An arginine on one of the target's helices, next to a leucine, is the most distinctive residue of the site considered here. The target is a DUF5615 domain-containing protein from Phycisphaerae, and the binder is an antibody Fv, numbered sequentially along each chain. All structures and binding effects are model predictions, not experimental findings.

Target sequence: MKVLLDENLPHDLRRLIVGRDCFTVAYMKWNGLTNGKLLATAADAGFDVMLTLDAGIEFQHDVRQLPLSVMIVRARTSDMDDLAPLVPAILQHLAKLEPRSVVKVS

Starting design: VH: QVQLQQPGAELVKPGASVKLSCKASGYINIYAFMHWVKQRPGHGLEWIGEIFAALGVVNYNEKIQKKATLTADKSSSTAFMQLSSLTSEDSAVYYCARFDSKSRTIVWGAGTTVTVSS VL: DILLTQSPAILSVSPGERVSFSCRASQSVLKYLHWYQQRTNGSPRLLIKYATTSASGIPSRFSGSGSGTDFTLSINSVESEDIANYYCQQTVMTPFTFGSGTKLEIK

Predicted starting complex, target first:
């Protein structure tokens, strides 16, 4: 499973997403792409899911036409103190991820 | 600020194992990695691996992962590194280090000098 | 693994001089490049984090610059207490790696 972390997630989170190939938007050199372009580019590169803090992505796109799955992480901030407690739930949902679906984790 | 306490020295025989401790005290944030770093005399610094005790996540440097086993005891705020099948190449200073969220810097222990001799 | 190449291996300068340390990465590390000082018989001490940000308690004479693959640590007026080895470290990906170091000597 290939996991993309959106720009609003900290780089350190990658090291907690165990058992998956995890990359950041910055590492892929995809900074500044619009959400639609980013999703299409990530799907073409073989990513299975993008993790993001941007809850608006669900309302900006037709979820039935998504090119890959999107996981919306509902943390208060992008700090590791707020994200790390959600990692067990993130990993649980990744293990049962449906193709091209939207998953919300809180 | 967090403080990291390590034993000063360990003398061990080739083929044996040693378990190194790193006890955290002061202000401790449970959502941080504890890192372990090796420094042989005349060599630079080599990252061994890290442990995130709150979630039980351990990541190793693939080049040396067969030597070290990282564990932690959350109740005593102590991280451990066990080194096995020791050879003279394992003679080094071993540091623990972690992020301190209050001062927003990396804090290092004083290091444990491991000497492997017959 | 990302190789960090530090140059020169030894810098020898007089007190009060400006000195610069070079660190070059084998691939982009973005801004995840940190500088450490290590005095003889001491632990590493974080000087600069994320290429340019001073760590807490670090004298203002230390500064960092660069991004991607080319990074510089500078001391604008060297003091005798700055005699040490200086290491760069990348944390963009595991295994985290350190440069081989530059030794600063004071004439």
């Amino acid at each position: 499973m290939k996991v993309l972390l959106d720009e609003n997630l900290p780089h350190d989170l990658r090291r907690l997403i165990v058992g998956r190939d995890c990359f950041t938007v910055a590492y892929m050199k995809w900074n500044g792409l619009t959400n639609g372009k980013l999703l299409a580019t990530a799907a073409d590169a073989g990513f299975d899911v993008m993790l993001t803090l941007d809850a608006g992505i669900e309302f900006q796109h037709d979820v039935r036409q998504l090119p890959l799955s999107v996981m919306i992480v509902r943390a208060r901030t992008s700090d590791m103190d707020d994200l790390a407690p959600l990692v067990p739930a993130i990993l649980q949902h990744l293990a049962k991820l449906e193709p091209r679906s939207v998953v919300k984790v809180s | 600020q967090v403080q990291l306490q390590q034993p000063g020295a360990e003398l061990v025989k080739p083929g044996a194992s040693v378990k190194l401790s790193c006890k955290a005290s002061g202000y401790i944030n449970i959502y941080a990695f504890m890192h372990w770093v090796k420094q042989r005399p005349g060599h630079g610094l080599e990252w061994i691996g890290e442990i995130f005790a709150a979630l039980g996540v351990v990541n190793y440097n693939e080049k040396i992962q067969k030597k070290a086993t990282l564990t932690a005891d959350k109740s005593s705020s102590t991280a451990f590194m066990q080194l096995s099948s020791l050879t003279s190449e394992d003679s080094a200073v071993y540091y623990c280090a972690r992020f301190d969220s209050k001062s927003r810097t990396i804090v290092w222990g004083a290091g444990t000098t491991v000497t492997v001799s017959s | 693994d990302i190789l960090l190449t530090q140059s020169p291996a030894i810098l020898s300068v007089s007190p009060g001089e400006r000195v610069s340390f070079s660190c070059r990465a084998s691939q982009s590390v973005l801004k995840y490049l940190h500088w450490y000082q290590q005095r003889t018989n001491g632990s590493p001490r974080l000087l600069i984090k994320y290429a340019t940000t001073s760590a807490s308690g670090i004298p203002s004479r230390f500064s960092g610059s660069g991004s991607g693959t080319d990074f510089t640590l500078s001391i604008n007026s060297v003091e005798s207490e700055d005699i040490a080895n200086y290491y760069c470290q990348q944390t963009v990906m595991t295994p985290f790696t350190f440069g081989s170091g530059t030794k600063l000597e004071i004439k």

In the starting design, the target's Arg15 forms a salt bridge with heavy-chain Glu50 and lies against heavy-chain Phe33 and light-chain Phe96. The heavy chain also covers the target's Leu16 and Ala84, while the light chain meets its His11, Arg14 and Tyr27. This design is the first lead.

## Heavy-chain position 33

Changing heavy-chain phenylalanine 33 to leucine is a large predicted regression from the current lead. The CDR-H1 ring rests against the target's Arg15 and Leu16, whereas the variant cannot be placed reliably. Leucine remains hydrophobic, but probably lacks the flat face that suits an arginine.

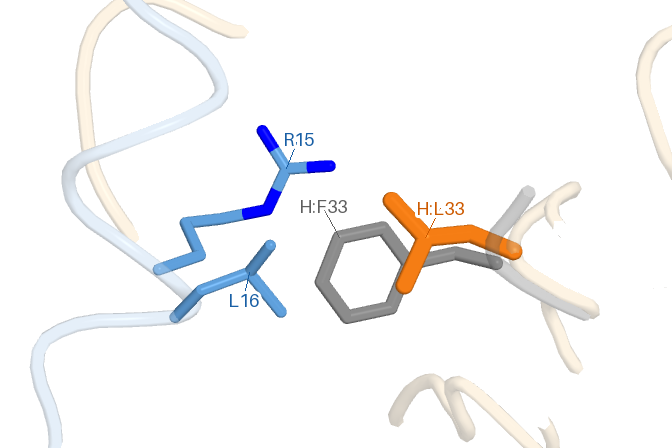
Heavy-chain phenylalanine 33 to leucine, overlaid on the earlier pose, with the old side chain gray, the new one orange and the target's Arg15 and Leu16 blue. Throughout, dashed lines are the polar contacts of just the one model drawn; the text counts only contacts that most of the models share.

## Aspartate at heavy-chain 52

The prediction for heavy-chain phenylalanine 52 to aspartate falls far below the current lead. Phe52, in CDR-H2, covers the target's Leu16 and Ala84; with aspartate, no dependable binding geometry emerges. A short, charged side chain presumably fits this nonpolar patch poorly.

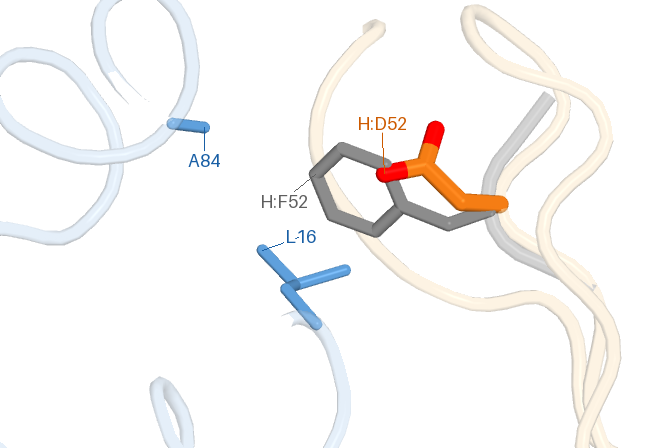
Heavy-chain phenylalanine 52 to aspartate, overlaid on the earlier pose, beside the target's Leu16 and Ala84.

## Heavy-chain position 105

With heavy-chain threonine 105 changed to aspartate, the hold on the target is expected to tighten. Neither residue touches the target consistently from this CDR-H3 position, so the contacts do not explain the gain. The variant becomes the lead.

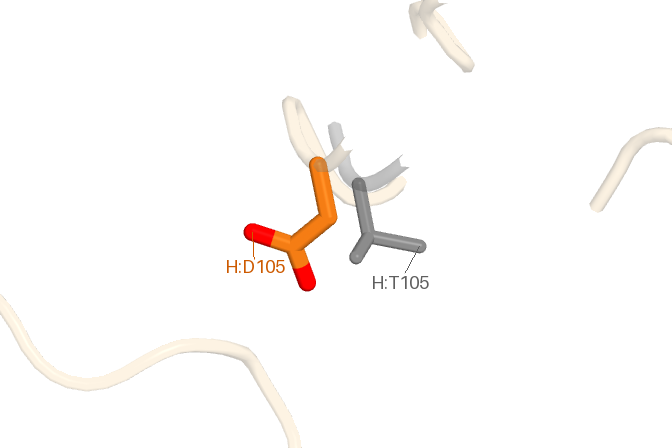
Heavy-chain threonine 105 to aspartate, with no target residue close enough to draw.

## Isoleucine at light-chain 96

Predicted binding is severely impaired by light-chain phenylalanine 96 to isoleucine. The CDR-L3 ring lies against the target's Arg15, and isoleucine loses that contact. It offers neither an aromatic face nor a negative charge, which may leave the arginine short of a partner.

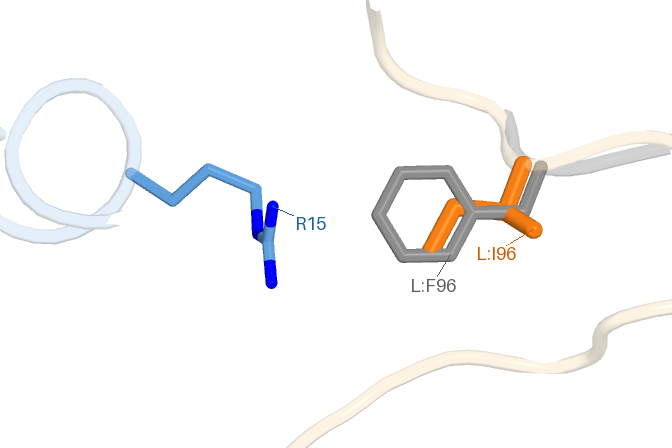
Light-chain phenylalanine 96 to isoleucine, beside the target's Arg15.

## Heavy-chain positions 52 and 101

Heavy-chain phenylalanine 52 to valine, together with serine 101 to threonine, gives a large computed regression. Valine only grazes the target's Leu16 and no longer reaches Ala84. Heavy-chain Tyr31 and Leu55 also lose the target's Asp81 and Val87, respectively.

Heavy-chain Thr101 meets the target's Met80, where serine had no lasting contact, and light-chain Leu30 gains the target's Tyr27. Losing the ring is the likelier cause of the decline, although the changes are not separated.

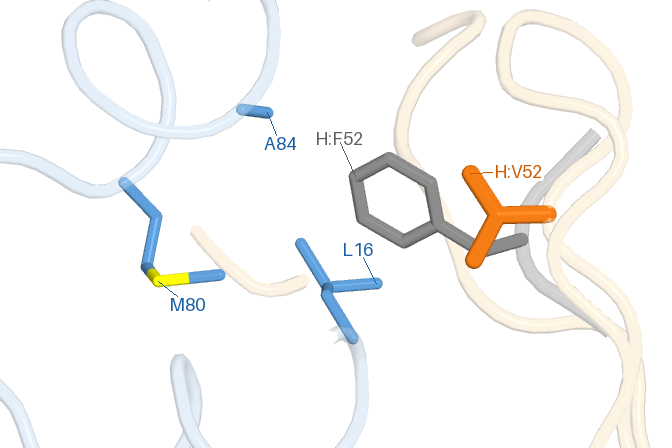
Heavy-chain phenylalanine 52 to valine, with the target's Leu16, Met80 and Ala84.

## Heavy-chain position 59

The model places heavy-chain asparagine 59 to aspartate below the current lead. Asn59, in CDR-H2, hydrogen-bonds to the backbone of the target's Arg15, while aspartate makes no persistent contact. A carboxylate cannot donate a hydrogen bond, and its charge may be unwelcome near a backbone carbonyl.

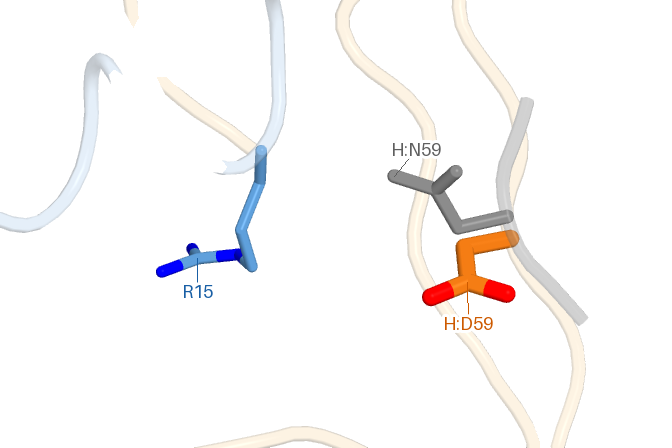
Heavy-chain asparagine 59 to aspartate, beside the target's Arg15.

## Aspartate at light-chain 96

When light-chain phenylalanine 96 becomes aspartate, the predicted hold tightens. A salt bridge replaces the ring's contact with the target's Arg15, suggesting that an opposite charge serves this arginine better than an aromatic face. Light-chain Thr91 gains a backbone hydrogen bond to the target's Arg14, while heavy-chain Val57 loses the target's Val18. The change is carried forward.

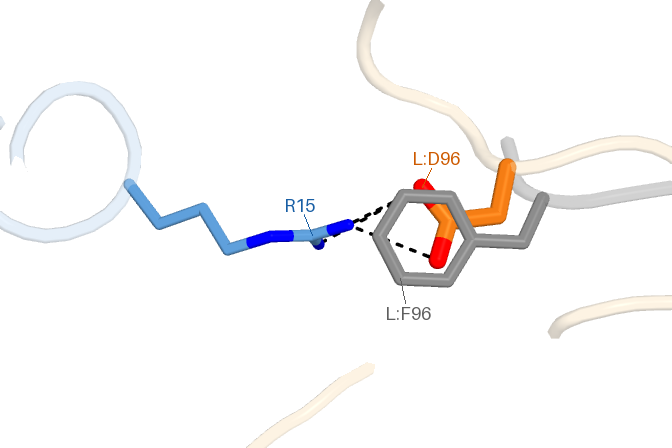
Light-chain phenylalanine 96 to aspartate, beside the target's Arg15.

## Tyrosine at heavy-chain 52

Modelled binding is impaired by heavy-chain phenylalanine 52 to tyrosine. Both rings cover the target's Leu16 and Ala84, so the contacts leave the loss unexplained. The added hydroxyl may be awkward in these nonpolar surroundings.

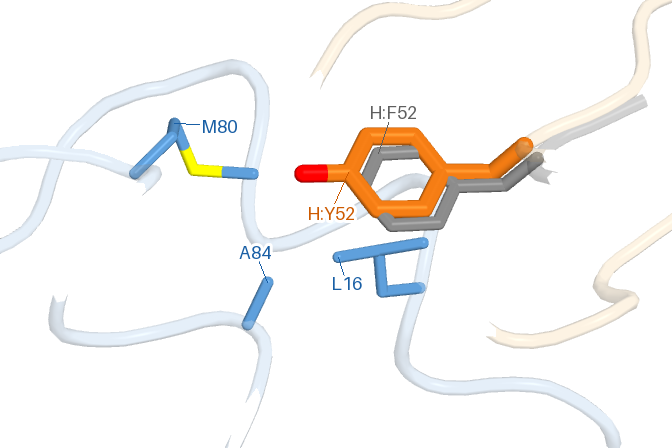
Heavy-chain phenylalanine 52 to tyrosine, with the target's Leu16, Met80 and Ala84.

## Tryptophan at heavy-chain 52

Heavy-chain phenylalanine 52 to tryptophan is predicted to be a large step back. The indole retains the target's Leu16 and Ala84 and extends to Met80. Wider contact brings no benefit here, perhaps because the space fits a phenyl ring closely.

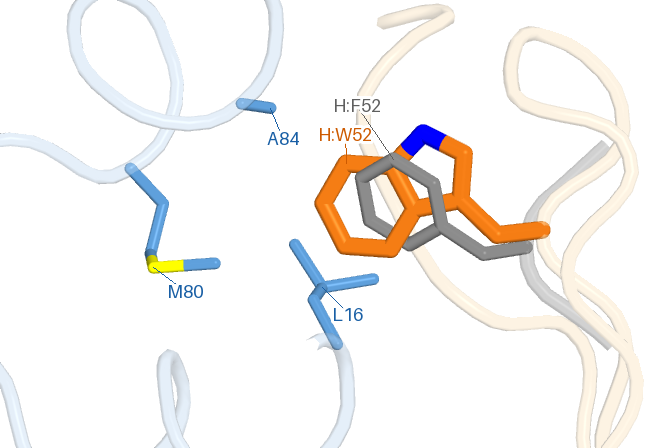
Heavy-chain phenylalanine 52 to tryptophan, with the target's Leu16, Met80 and Ala84.

## Heavy-chain positions 101 and 105

Heavy-chain serine 101 to threonine, with aspartate 105 back to threonine, is computed to rank above the current lead. Thr101 reaches the target's Met80, plausibly through the methyl group that serine lacks, while position 105 still makes no regular contact.

Heavy-chain Lys102 gains a salt bridge to the target's Asp81 as heavy-chain Asn29 loses its hydrogen bond there, and light-chain Thr94 gains a hydrogen bond to the target's Arg14. Neither change can be credited alone, and both enter the lead.

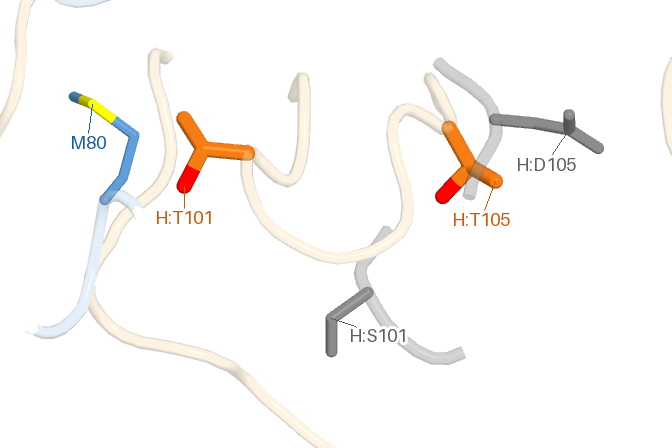
Heavy-chain serine 101 to threonine and aspartate 105 to threonine, with the old binder overlaid on the new pose beside the target's Met80.

## Heavy-chain positions 52 and 55

Given heavy-chain phenylalanine 52 to serine and leucine 55 to valine, the hold is expected to loosen sharply. Serine gives up the target's Ala84 and scarcely reaches Leu16. Valine keeps the target's Ala84 and Val87 but exchanges Pro88 for Leu16. Shrinking both side chains probably leaves the hydrophobic patch underfilled, though their separate costs are unknown.

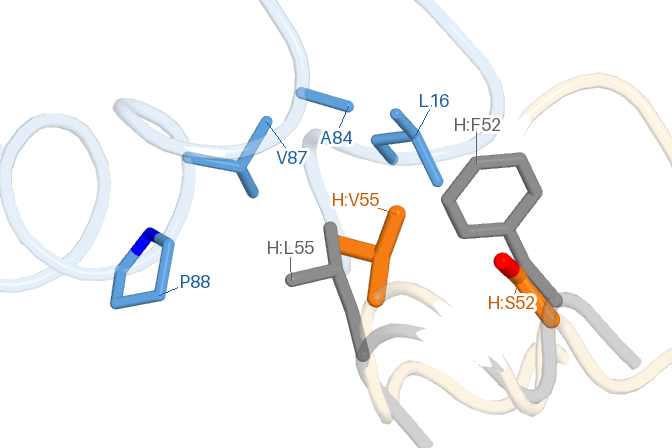
Heavy-chain leucine 55 to valine and phenylalanine 52 to serine, with the target's Leu16, Ala84, Val87 and Pro88.

## Heavy-chain 101 and light-chain 92

Predicted binding suffers with heavy-chain threonine 101 to valine and light-chain valine 92 to tyrosine. Heavy-chain Val101 touches the target's Asp81 as well as Met80. Light-chain Tyr92 keeps the backbone hydrogen bonds to the target's His11 and Arg14 and the contact with Tyr27. It also leans against His11 and hydrogen-bonds to the backbone of the target's Ala26 and Tyr27.

However, heavy-chain Lys102 now touches the target's Asp81 without a salt bridge. Light-chain Gln27 and Thr91 lose hydrogen bonds to the target's Tyr27 and His11, respectively. These polar losses may outweigh the gains.

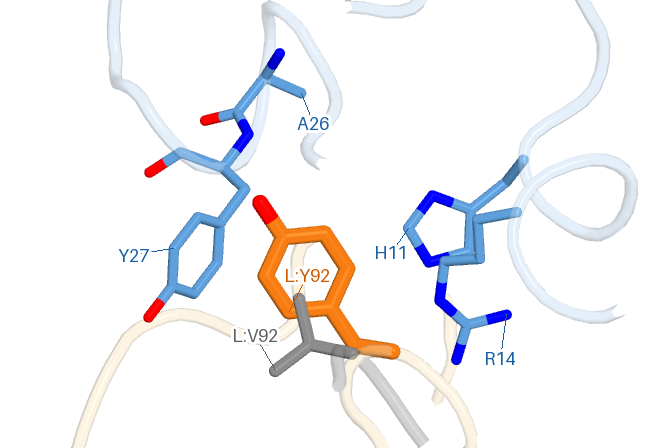
Light-chain valine 92 to tyrosine, with the target's His11, Arg14, Ala26 and Tyr27.

## Heavy-chain positions 31 and 99

Heavy-chain tyrosine 31 to glutamate, with phenylalanine 99 to tryptophan, is a major predicted setback. Tyr31 spans the target's Asp81, Ala84 and Pro85, whereas glutamate merely brushes Asp81, whose like charge may repel it. Tryptophan loses Phe99's marginal contact with the target's Asp12. The contacts that heavy-chain Thr101 and Lys102 and light-chain Thr94 had gained also disappear. Either change could contribute.

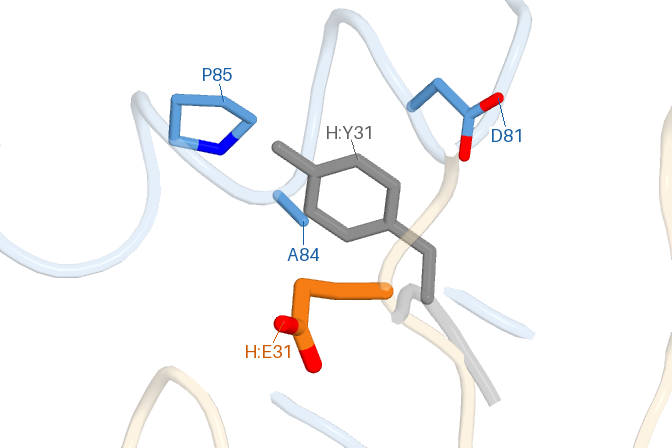
Heavy-chain tyrosine 31 to glutamate, with the target's Asp81, Ala84 and Pro85.

## Heavy-chain positions 29 and 59

The model puts heavy-chain asparagine 29 to glycine, with asparagine 59 to serine, about level with the current lead. Glycine gives up only a faint contact with the target's Asp81. Serine loses the hydrogen bond to the backbone of the target's Arg15 and just skims Arg15 and Val18. That bond therefore seems dispensable here, suggesting that aspartate's earlier penalty owed more to charge. Neither change is kept.

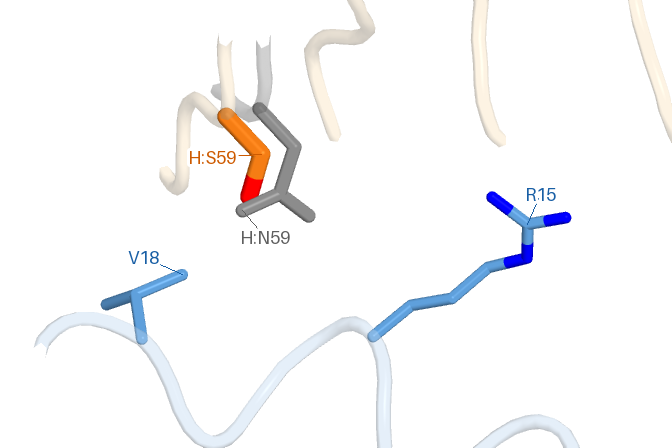
Heavy-chain asparagine 59 to serine, with the target's Arg15 and Val18.

## Light-chain position 28

With light-chain serine 28 changed to arginine, the predicted hold stays about the same. Serine, in CDR-L1, has only fleeting contact with the target's Tyr27 and Lys29. Arginine hydrogen-bonds to the backbone of that tyrosine and lies against the lysine, where repulsion between positive charges may cancel the gain. The lead is unchanged.

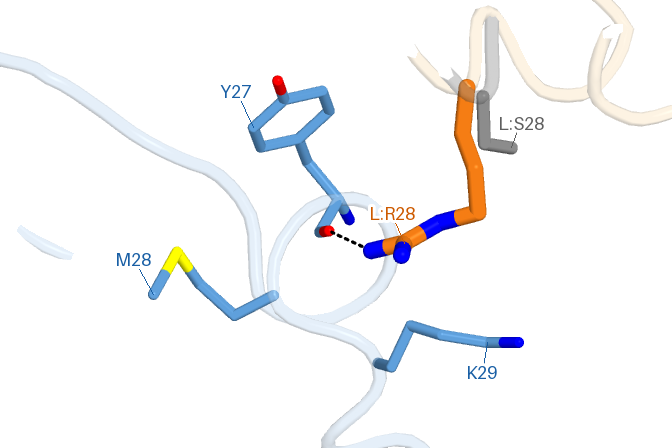
Light-chain serine 28 to arginine, with the target's Tyr27, Met28 and Lys29.

## What the predictions favor

The best design differs from the start by light-chain phenylalanine 96 to aspartate and heavy-chain serine 101 to threonine. Its predicted binding is far better, and its interface is modelled with confidence.

Final design: VH: QVQLQQPGAELVKPGASVKLSCKASGYINIYAFMHWVKQRPGHGLEWIGEIFAALGVVNYNEKIQKKATLTADKSSSTAFMQLSSLTSEDSAVYYCARFDTKSRTIVWGAGTTVTVSS VL: DILLTQSPAILSVSPGERVSFSCRASQSVLKYLHWYQQRTNGSPRLLIKYATTSASGIPSRFSGSGSGTDFTLSINSVESEDIANYYCQQTVMTPDTFGSGTKLEIK

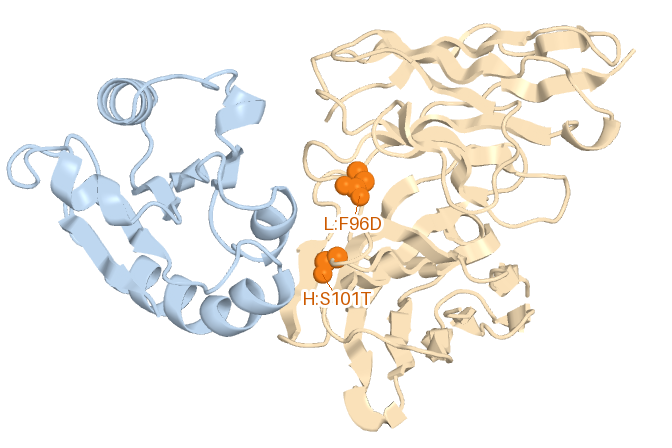
The final complex, with the target pale blue, the binder pale orange and side chains that differ from the start as orange spheres.

The predictions favor surrounding the target's Arg15 with acids at heavy-chain 50 and light-chain 96 and an aromatic ring at heavy-chain 33. The target's hydrophobic patch, from Leu16 and Ala84 to Pro88, is best served by heavy-chain Phe52, flanked by Tyr31 and Leu55. Heavy-chain Thr101 and Lys102 suit the target's Met80 and Asp81, while CDR-L3 supplies hydrogen bonds to its His11 and Arg14.

The predictions disfavor leucine at heavy-chain 33, isoleucine at light-chain 96, aspartate at heavy-chain 59, and smaller, larger or more polar replacements for heavy-chain Phe52. They also suggest caution with an acid facing the target's Asp81, and with extra contacts gained at the expense of existing polar ones.